# Substitutions in an antibody Fv against a rhodanese-like domain

The starting design was an antibody Fv modelled against a rhodanese-like domain-containing protein from Gammaproteobacteria, where it sat mainly on a helical face. All structures were computed, and every change in binding reflects how a prediction rated the mutant's interface, not a measurement.

Target sequence: MQEKTPLEIKEMMASNPILKIVDVREQWEFDKCHIANSKHIPMGKIPDSIDYFEGSSEYVIVCHHGIRSRTVALYLEQNGVNNLYNLTGGLEKWSDDVDPDMEKYR

Starting design: VH: QVQLQQPGTELVNPGASLKMSCKTSGYTFTSYAMHWVKQTPGQGLEWIGAIDLLDGDTSYSQKFKGKATLTTDTSSSTAYMQLSSLTSEDSAVYYCARGTLLSLEYWGQGTSVTVSS VL: QIVLTQSPSSLAVSVGEKVTLSCKSSQSLPYYYSKLGYRAWYQQKSGRSPKLLLHWLSRRFSGVPDRFTGSGSGTDFTLTISSVKAEDLAVYYCQQSDIELLTFGGGTKLEIK

In silico complex, binder last:
């Protein structure tokens, strides 16, 4: 599992057609803002969703600050999922560096 | 195979400081946190704090703020805990454990600290 | 500060019996977290370090036998051992994380008759 900055992920989204974004925040957070075309799987439901990750895609795990998503990525890796990235600094840093129009929250 | 190595026993004087090590093997110092746990004989587990092995960010239990200081040395894959101003109440077994923010997956064998005059 | 209260403090059972150990949190995690996934159970045999049994409330860690199961609702969560073996003699600790802080319960001592 690799840590990637928002700018690195932006570049990867442009160049990698099999990259999928997985947002592990709660529903109210997802409804407030999210990266377009993100798959929403709240962190607490990840153990029941391992089969989503069985394909040959690459996955970027995101949350608000990059901490929940790192925990998720480590769990998935321990369960045999490869090709995982964590969005370092989460959507907060994403809104700073990539999408300044994204609504911020606390 | 994940292994955490700690010194077995430390004898220290009251008022002194003690820096104990937790040496890891494998892929432990980048994506995980190192947790530290105190266990007094006949009592349960007390979480002291954690250090993020990627960026060195620390969290402490309120009880241990000012008592414990957590550091890492990435080049040697070693985490450290320093205890300051030791008293007899600091006599305990201290575990390091590698984990996430949610659970402590792999534990060292513990360092038995005895503070005696 | 979250306080985890384990019950019972100790119990003795025969090999083959089913046991359920309880842990109660003094408060829920914030609503905006999937709070049941933040709970774990540990086993500690005498003279040894603790061992992770369950994490994410109910998921067995690597190498943990399937007789160990977990469940929870609201502020309460449990560890069940479906058929106790002699090797299960240990103290069991529950744990909860609220992302910033991690808390252990006081422990339940399981003895074999």
């Amino acid at each position: 599992m690799q840590e990637k900055t928002p700018l690195e992920i932006k570049e990867m989204m442009a160049s990698n057609p099999i990259l999928k974004i997985v947002d592990v925040r709660e529903q109210w957070e997802f409804d407030k803002c999210h990266i377009a075309n993100s798959k929403h799987i709240p962190m607490g439901k990840i153990p029941d969703s391992i089969d989503y990750f069985e394909g040959s895609s690459e996955y970027v795990i995101v949350c608000h600050h990059g901490i929940r998503s790192r925990t998720v990525a480590l769990y998935l890796e321990q369960n045999g999922v490869n090709n995982l990235y964590n969005l370092t600094g989460g959507l907060e840093k994403w809104s700073d560096d990539v999408d300044p129009d994204m609504e911020k929250y606390r | 195979q994940v292994q955490l190595q700690q010194p077995g026993t430390e004898l220290v004087n009251p008022g002194a400081s003690l820096k104990m090590s937790c040496k890891t093997s494998g892929y432990t110092f980048t994506s995980y946190a190192m947790h530290w746990v105190k266990q007094t004989p006949g009592q349960g587990l007390e979480w002291i704090g954690a250090i993020d092995l990627l960026d060195g960010d620390t969290s402490y239990s309120q009880k241990f703020k000012g008592k414990a200081t957590l550091t890492t040395d990435t080049s040697s894959s070693t985490a450290y805990m320093q205890l300051s101003s030791l008293t007899s109440e600091d006599s305990a077994v201290y575990y390091c454990a590698r984990g996430t923010l949610l659970s402590l997956e792999y534990w060292g064998q513990g360092t038995s600290v005895t503070v005696s005059s | 500060q979250i306080v985890l209260t384990q019950s019972p403090s100790s119990l003795a059972v025969s090999v083959g019996e089913k046991v359920t150990l309880s842990c109660k949190s003094s408060q829920s995690l914030p609503y905006y977290y999937s709070k049941l996934g933040y709970r774990a159970w540990y086993q500690q045999k005498s003279g040894r370090s603790p061992k992770l049994l369950l994490h994410w409330l109910s998921r067995r860690f690597s190498g943990v036998p399937d007789r160990f199961t977990g469940s929870g609702s609201g502020t309460d969560f449990t560890l069940t051992i479906s058929s106790v073996k002699a090797e299960d003699l240990a103290v069991y600790y529950c744990q909860q994380s609220d992302i910033e802080l991690l808390t252990f319960g006081g422990g339940t001592k399981l003895e074999i008759k």

Numbering is sequential along each chain, not by an antibody scheme. Binder residues carry VH or VL, and unprefixed residues belong to the target.

In CDR-H3, VH T100 lay against T71 and L74, VH L102 against M43 and T71, and VH E105 hydrogen-bonded to Q78. VH S31 and VH Y32 both met L74, the tyrosine also hydrogen-bonding to Q78. VH D52 formed a salt bridge with R70, and VH L54 rested on E3.

VL W56 covered M43, P47 and Y75, flanked by VL Y38 on M43 and framework VL H55 on Y75. VL R59 touched P47 and paired with D48. In CDR-L1, VL Y32 met W28 and VL S34 hydrogen-bonded to E26.

Each mutant was built on and compared with the reference, the best design up to that point.

## VL Y32S

This substitution removed the CDR-L1 ring that lay against W28. Predicted binding was essentially untouched, and the reference stayed. The serine only grazed E26, so the aromatic contact with W28 was apparently dispensable.

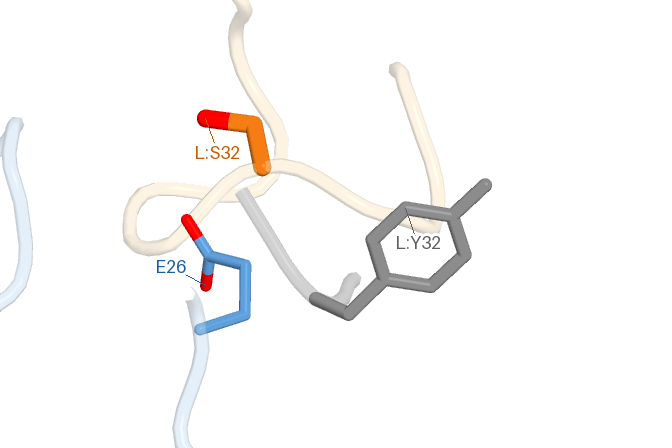
VL Y32S near E26, with the old binder laid onto the new pose, the old side chain in gray, the new one in orange and target residues in blue. Only one of the repeated predictions is pictured each time, with dashes for its possible hydrogen bonds; the discussion ignores those that don't recur across predictions.

## VH S31R + VL Y33E

VH S31 in CDR-H1 touched L74, while VL Y33 in CDR-L1 only brushed E26. Predicted binding after the pair was better than that of the reference, and both substitutions were carried forward.

VH R31 kept the L74 contact and added a salt bridge to E77, while VL E33 just reached K45. The VH E105 hydrogen bond to Q78 and the VL H55 contact with Y75 were lost. Arginine suits a site where its aliphatic stem can cover a leucine and its tip meet a carboxylate, but neither substitution was tested alone.

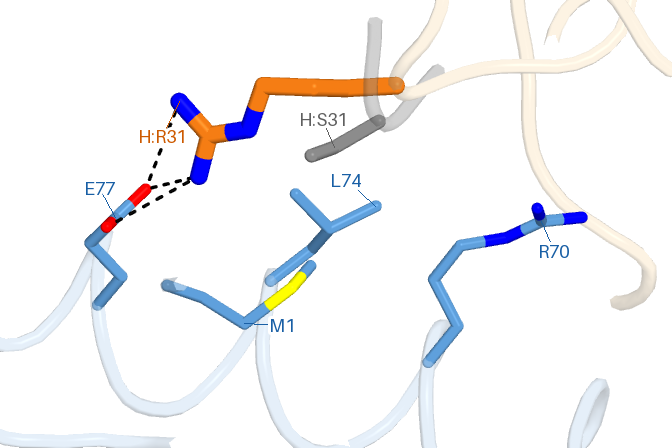
VH S31R with M1, R70, L74 and E77 of the target.

## VH D52T + VL Y32M

VH D52 in CDR-H2 held the salt bridge to R70, and VL Y32 by now had no stable partner. Given these two substitutions, the Fv was expected to bind far worse, and they were dropped. No reliable pose emerged. Since VL position 32 had tolerated serine, the lost charge pair was the likelier cause, though this mutant did not isolate it.

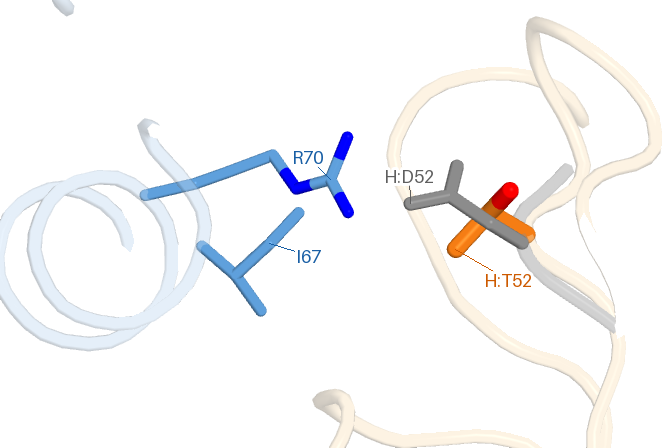
VH D52T near I67 and R70, with the mutant laid onto the earlier design's pose.

## VL I99Y

VL I99 in CDR-L3 made only glancing contact with R68. Tyrosine here left predicted affinity about the same and was not kept. It lay along R68 and hydrogen-bonded to it, while VL Y31 gained a hydrogen bond and packing with W28. These extra contacts brought no evident benefit.

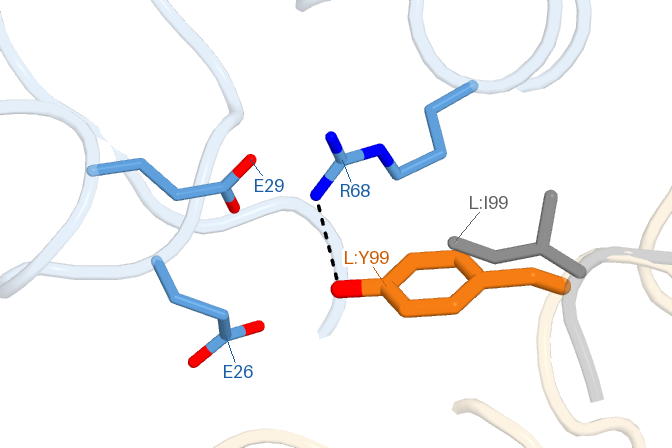
VL I99Y with target residues E26, E29 and R68.

## VL S34H

VL S34 in CDR-L1 hydrogen-bonded to E26. With histidine in its place, binding was predicted to be largely unaffected, so the reference stood. The imidazole settled against P42 and K45, and VH L101 exchanged its packing against T71 for a backbone hydrogen bond. One set of contacts seemed to have replaced another of similar worth.

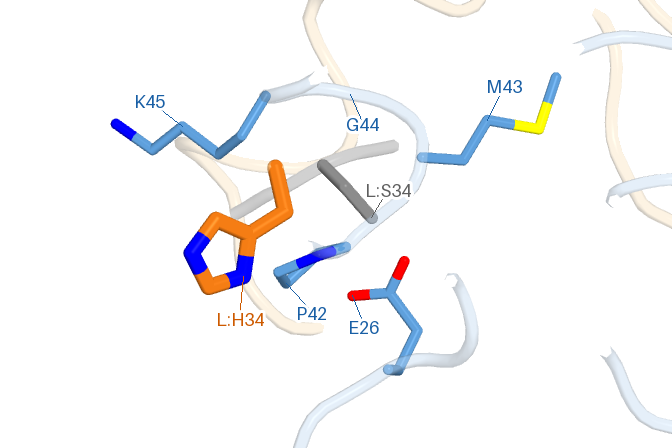
VL S34H alongside E26, P42, M43, G44 and K45.

## VH T100L

VH T100 in CDR-H3 sat against T71. Computed binding after the substitution was far worse than that of the reference, and leucine was rejected. The mutant could not be placed with confidence. Leucine is larger and lacks threonine's hydroxyl and β-branch, so it may have crowded the helix or altered the loop's shape.

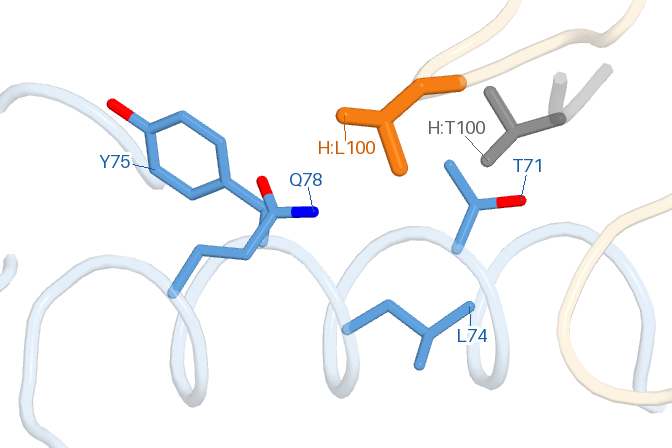
VH T100L with T71, L74, Y75 and Q78.

## VH D57K

VH D57 in CDR-H2 had no consistent contact with the target. Given lysine here, the Fv was predicted to bind better, and this mutant became the reference.

The lysine found no stable partner either. Elsewhere, VH R31 gained a backbone hydrogen bond to R70 and VH L101 lost its packing against T71. The charge reversal might have acted at long range or through the loop's conformation, but the contacts did not explain the gain.

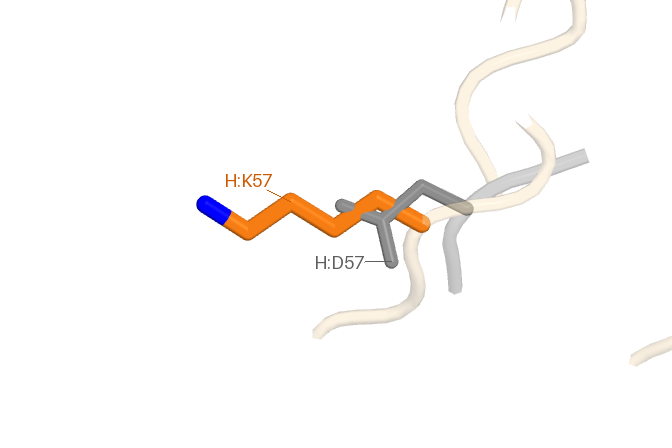
VH D57K, with no target residue close enough to be drawn.

## VH Y32G

The ring of VH Y32 in CDR-H1 rested on L74. Removing it lowered predicted affinity sharply, and the tyrosine stayed. No dependable pose was found. Glycine leaves nothing to cover the leucine and also loosens the backbone, and either could have undone the fit.

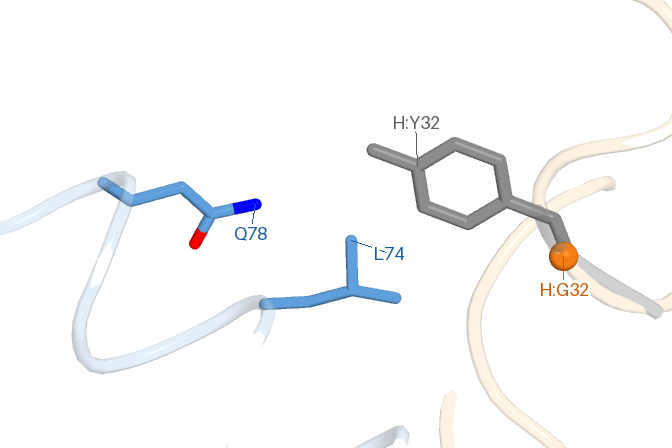
VH Y32G near L74 and Q78, with the mutant superposed on the earlier design's pose.

## VH Y32P + VH D52F

This pair replaced the ring on L74 and the carboxylate paired with R70. With both changes, modelled binding was severely compromised, and neither was retained. The complex had no convincing pose. Losing the tyrosine had already been costly on its own, so this result said little about phenylalanine at VH position 52.

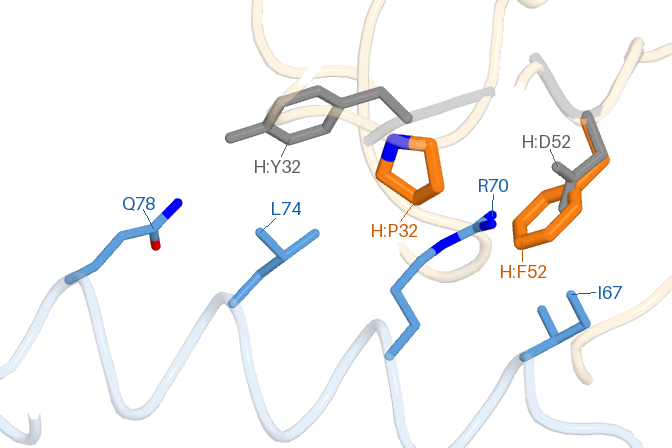
VH Y32P + VH D52F on the earlier design's pose, with I67, R70, L74 and Q78.

## VH T100G + VH L102N

Both CDR-H3 residues touched T71, and VH L102 also met M43. Predicted binding of the double mutant fell far below that of the reference, which was kept. The pose was again uncertain. Glycine and a polar amide would offer little to this largely nonpolar patch, although their effects could not be separated.

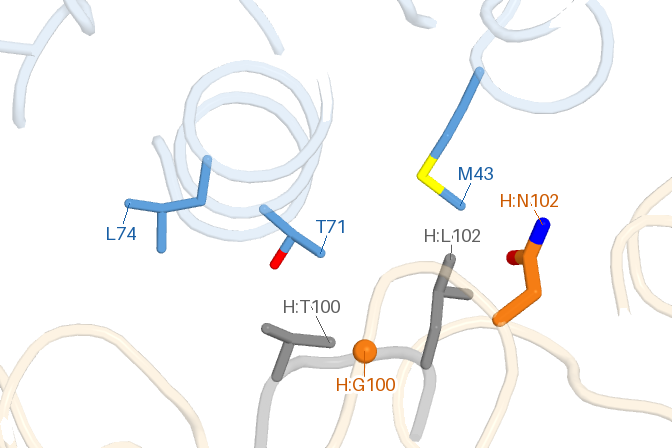
VH T100G + VH L102N with M43, T71 and L74.

## VH E105D

VH E105 in CDR-H3 was at this stage only just in reach of Q78. Given the shorter aspartate, the Fv was expected to bind no differently, and the change was not adopted. VH D105 had no lasting target contact, and VL S34 and VL W56 lost contacts with P42 and V72, respectively. The marginal approach to Q78 had probably contributed little.

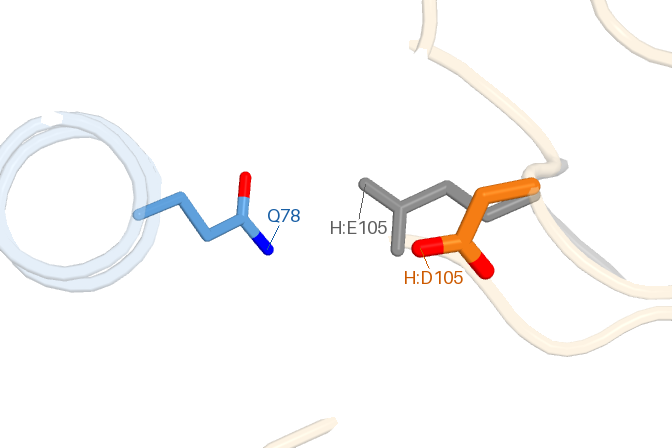
VH E105D beside target Q78.

## VL Y31T

VL Y31 in CDR-L1 skimmed E26 and W28. Threonine kept predicted affinity roughly unchanged, and the reference remained. The smaller side chain made no regular contact, suggesting that the ring had given little support.

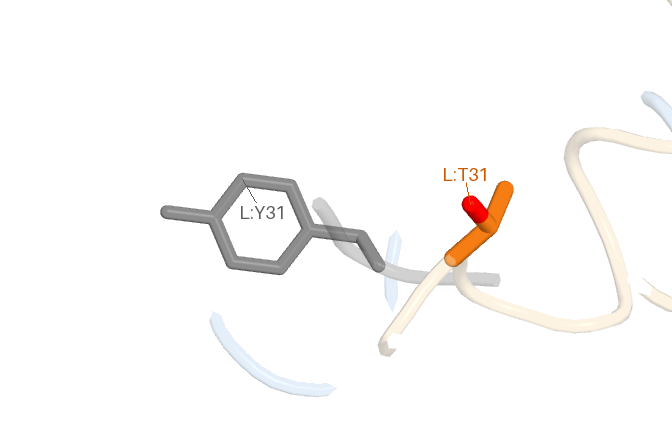
VL Y31T, with the old binder laid onto the new pose and no target residue near enough to draw.

## VL Y31N

The same tyrosine, at the fringe of E26 and W28, was next changed to asparagine. Binding was predicted to be much as before, so this was not kept either. The amide had no steady partner, and VH L54 lost its contact with E3. Like threonine, asparagine pointed to a permissive position.

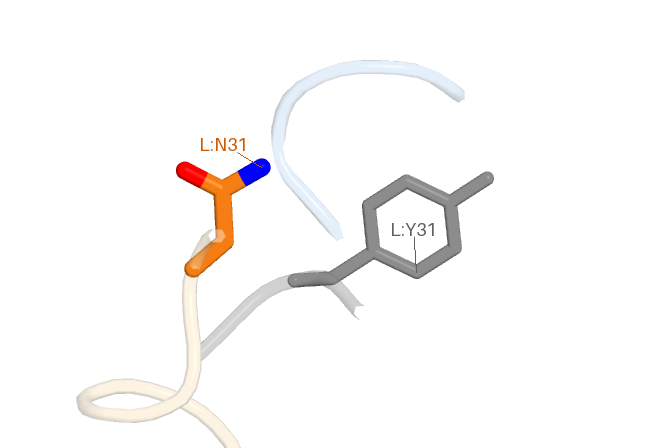
VL Y31N, with the old binder superposed on the new pose and no target residue within drawing range.

## VH L54E

VH L54 in CDR-H2 lay against E3. Predicted binding with glutamate was worse than that of the reference, and the leucine stayed. VH E54 formed a salt bridge with R70 but also brought its negative charge close to E3. That repulsion, together with the lost packing, probably outweighed the new pair.

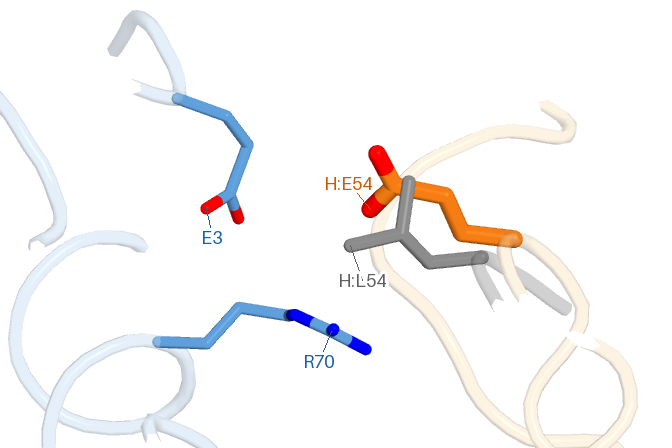
VH L54E with target residues E3 and R70.

## VH L101F

VH L101 in CDR-H3 contacted M43 and R68. Given phenylalanine, the Fv was expected to bind better, and the substitution joined the reference.

The ring kept both partners and extended to I67 and T71. VH E105 regained its hydrogen bond to Q78 and VL I99 shifted from R68 to I67, while the VH R31 backbone bond to R70 and the VL S34 contact with P42 were lost. The broader, flat side chain probably filled the space between M43 and the helix more completely.

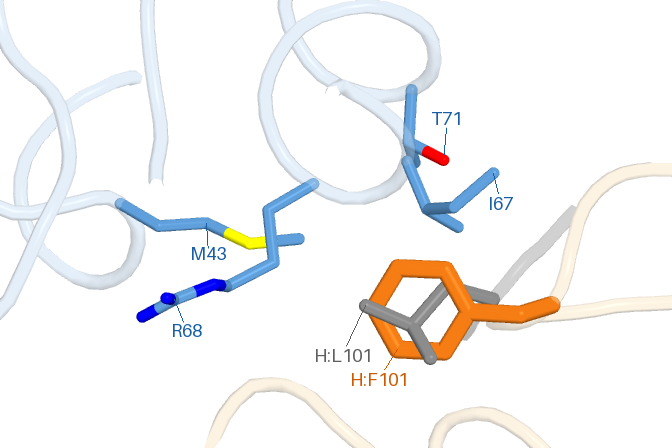
VH L101F among M43, I67, R68 and T71.

## VH D52W + VL S34Y

VH D52 paired with R70, while VL S34 now scarcely reached E26. Together these aromatic substitutions greatly lowered predicted affinity and were discarded.

VH W52 lay against I67 and R70, and VL Y34 against E26, but the salt bridge was gone, as were the VH E105 bond to Q78 and the VL I99 contact with I67. VL position 34 had tolerated histidine, which again cast suspicion on losing the aspartate, without proving it.

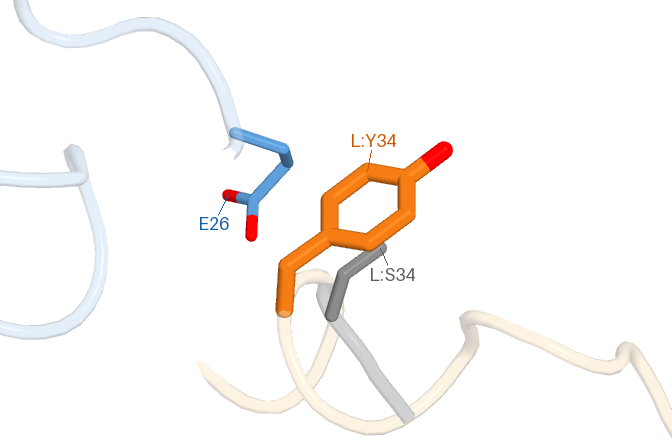
VL S34Y next to target E26.

## VH L54R

Here the leucine resting on E3 became arginine. Modelled binding was badly compromised, and the reference was retained.

VH R54 kept the packing and formed a salt bridge with E3, but placed its positive charge near R70. VL Y31 gained contact with W28, while VL W56 lost V72 and VL I99 lost I67. This mirrored the glutamate result: between E3 and R70, either charge apparently attracted one neighbour only to repel the other.

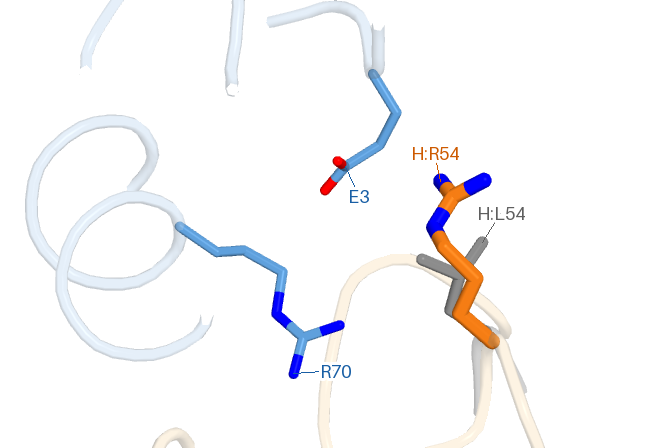
VH L54R with target residues E3 and R70.

## The final design

The best design carried VH S31R + VH D57K + VH L101F + VL Y33E. Its predicted binding was far better than that of the start, although the modelled interface was only moderately confident.

Final design: VH: QVQLQQPGTELVNPGASLKMSCKTSGYTFTRYAMHWVKQTPGQGLEWIGAIDLLDGKTSYSQKFKGKATLTTDTSSSTAYMQLSSLTSEDSAVYYCARGTFLSLEYWGQGTSVTVSS VL: QIVLTQSPSSLAVSVGEKVTLSCKSSQSLPYYESKLGYRAWYQQKSGRSPKLLLHWLSRRFSGVPDRFTGSGSGTDFTLTISSVKAEDLAVYYCQQSDIELLTFGGGTKLEIK

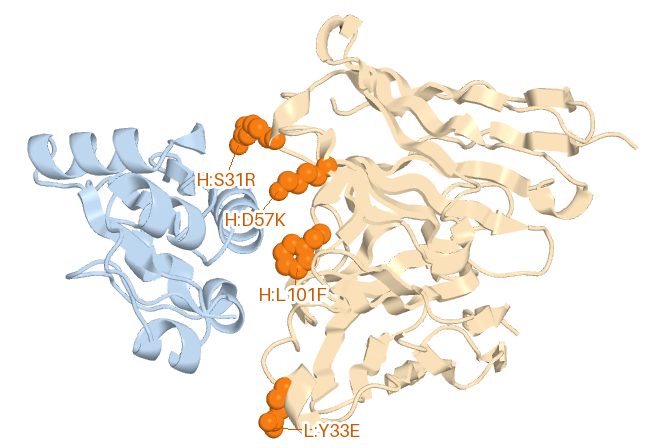
The final complex, with the target in pale blue, the binder in pale orange and the side chains that differ from the start as orange spheres.

## What this target wants from a binder

The predictions favored close, largely nonpolar packing over M43 and the helical surface from I67 to Y75. In CDR-H3, that meant a compact threonine at VH 100, phenylalanine at VH 101 and probably leucine at VH 102, with the VH Y32 ring on L74. VL W56 covered M43, P47, T71, V72 and Y75, supported by VL Y38 and VL R59, though these were never varied.

Around that patch, the favored designs paired VH D52 with R70 and VH R31 with E77, although both positions were changed only alongside others. Lysine was preferred to aspartate at VH 57 for reasons that remained unclear. VL 31, 32, 34 and 99 and VH 105 accepted the single substitutions tried without predicted gain.

The predictions argued against enlarging VH T100 to leucine, stripping the ring from VH Y32 or giving up the VH D52 carboxylate. At VH 54, between the opposite charges of E3 and R70, they favored neutral leucine over a charge of either sign.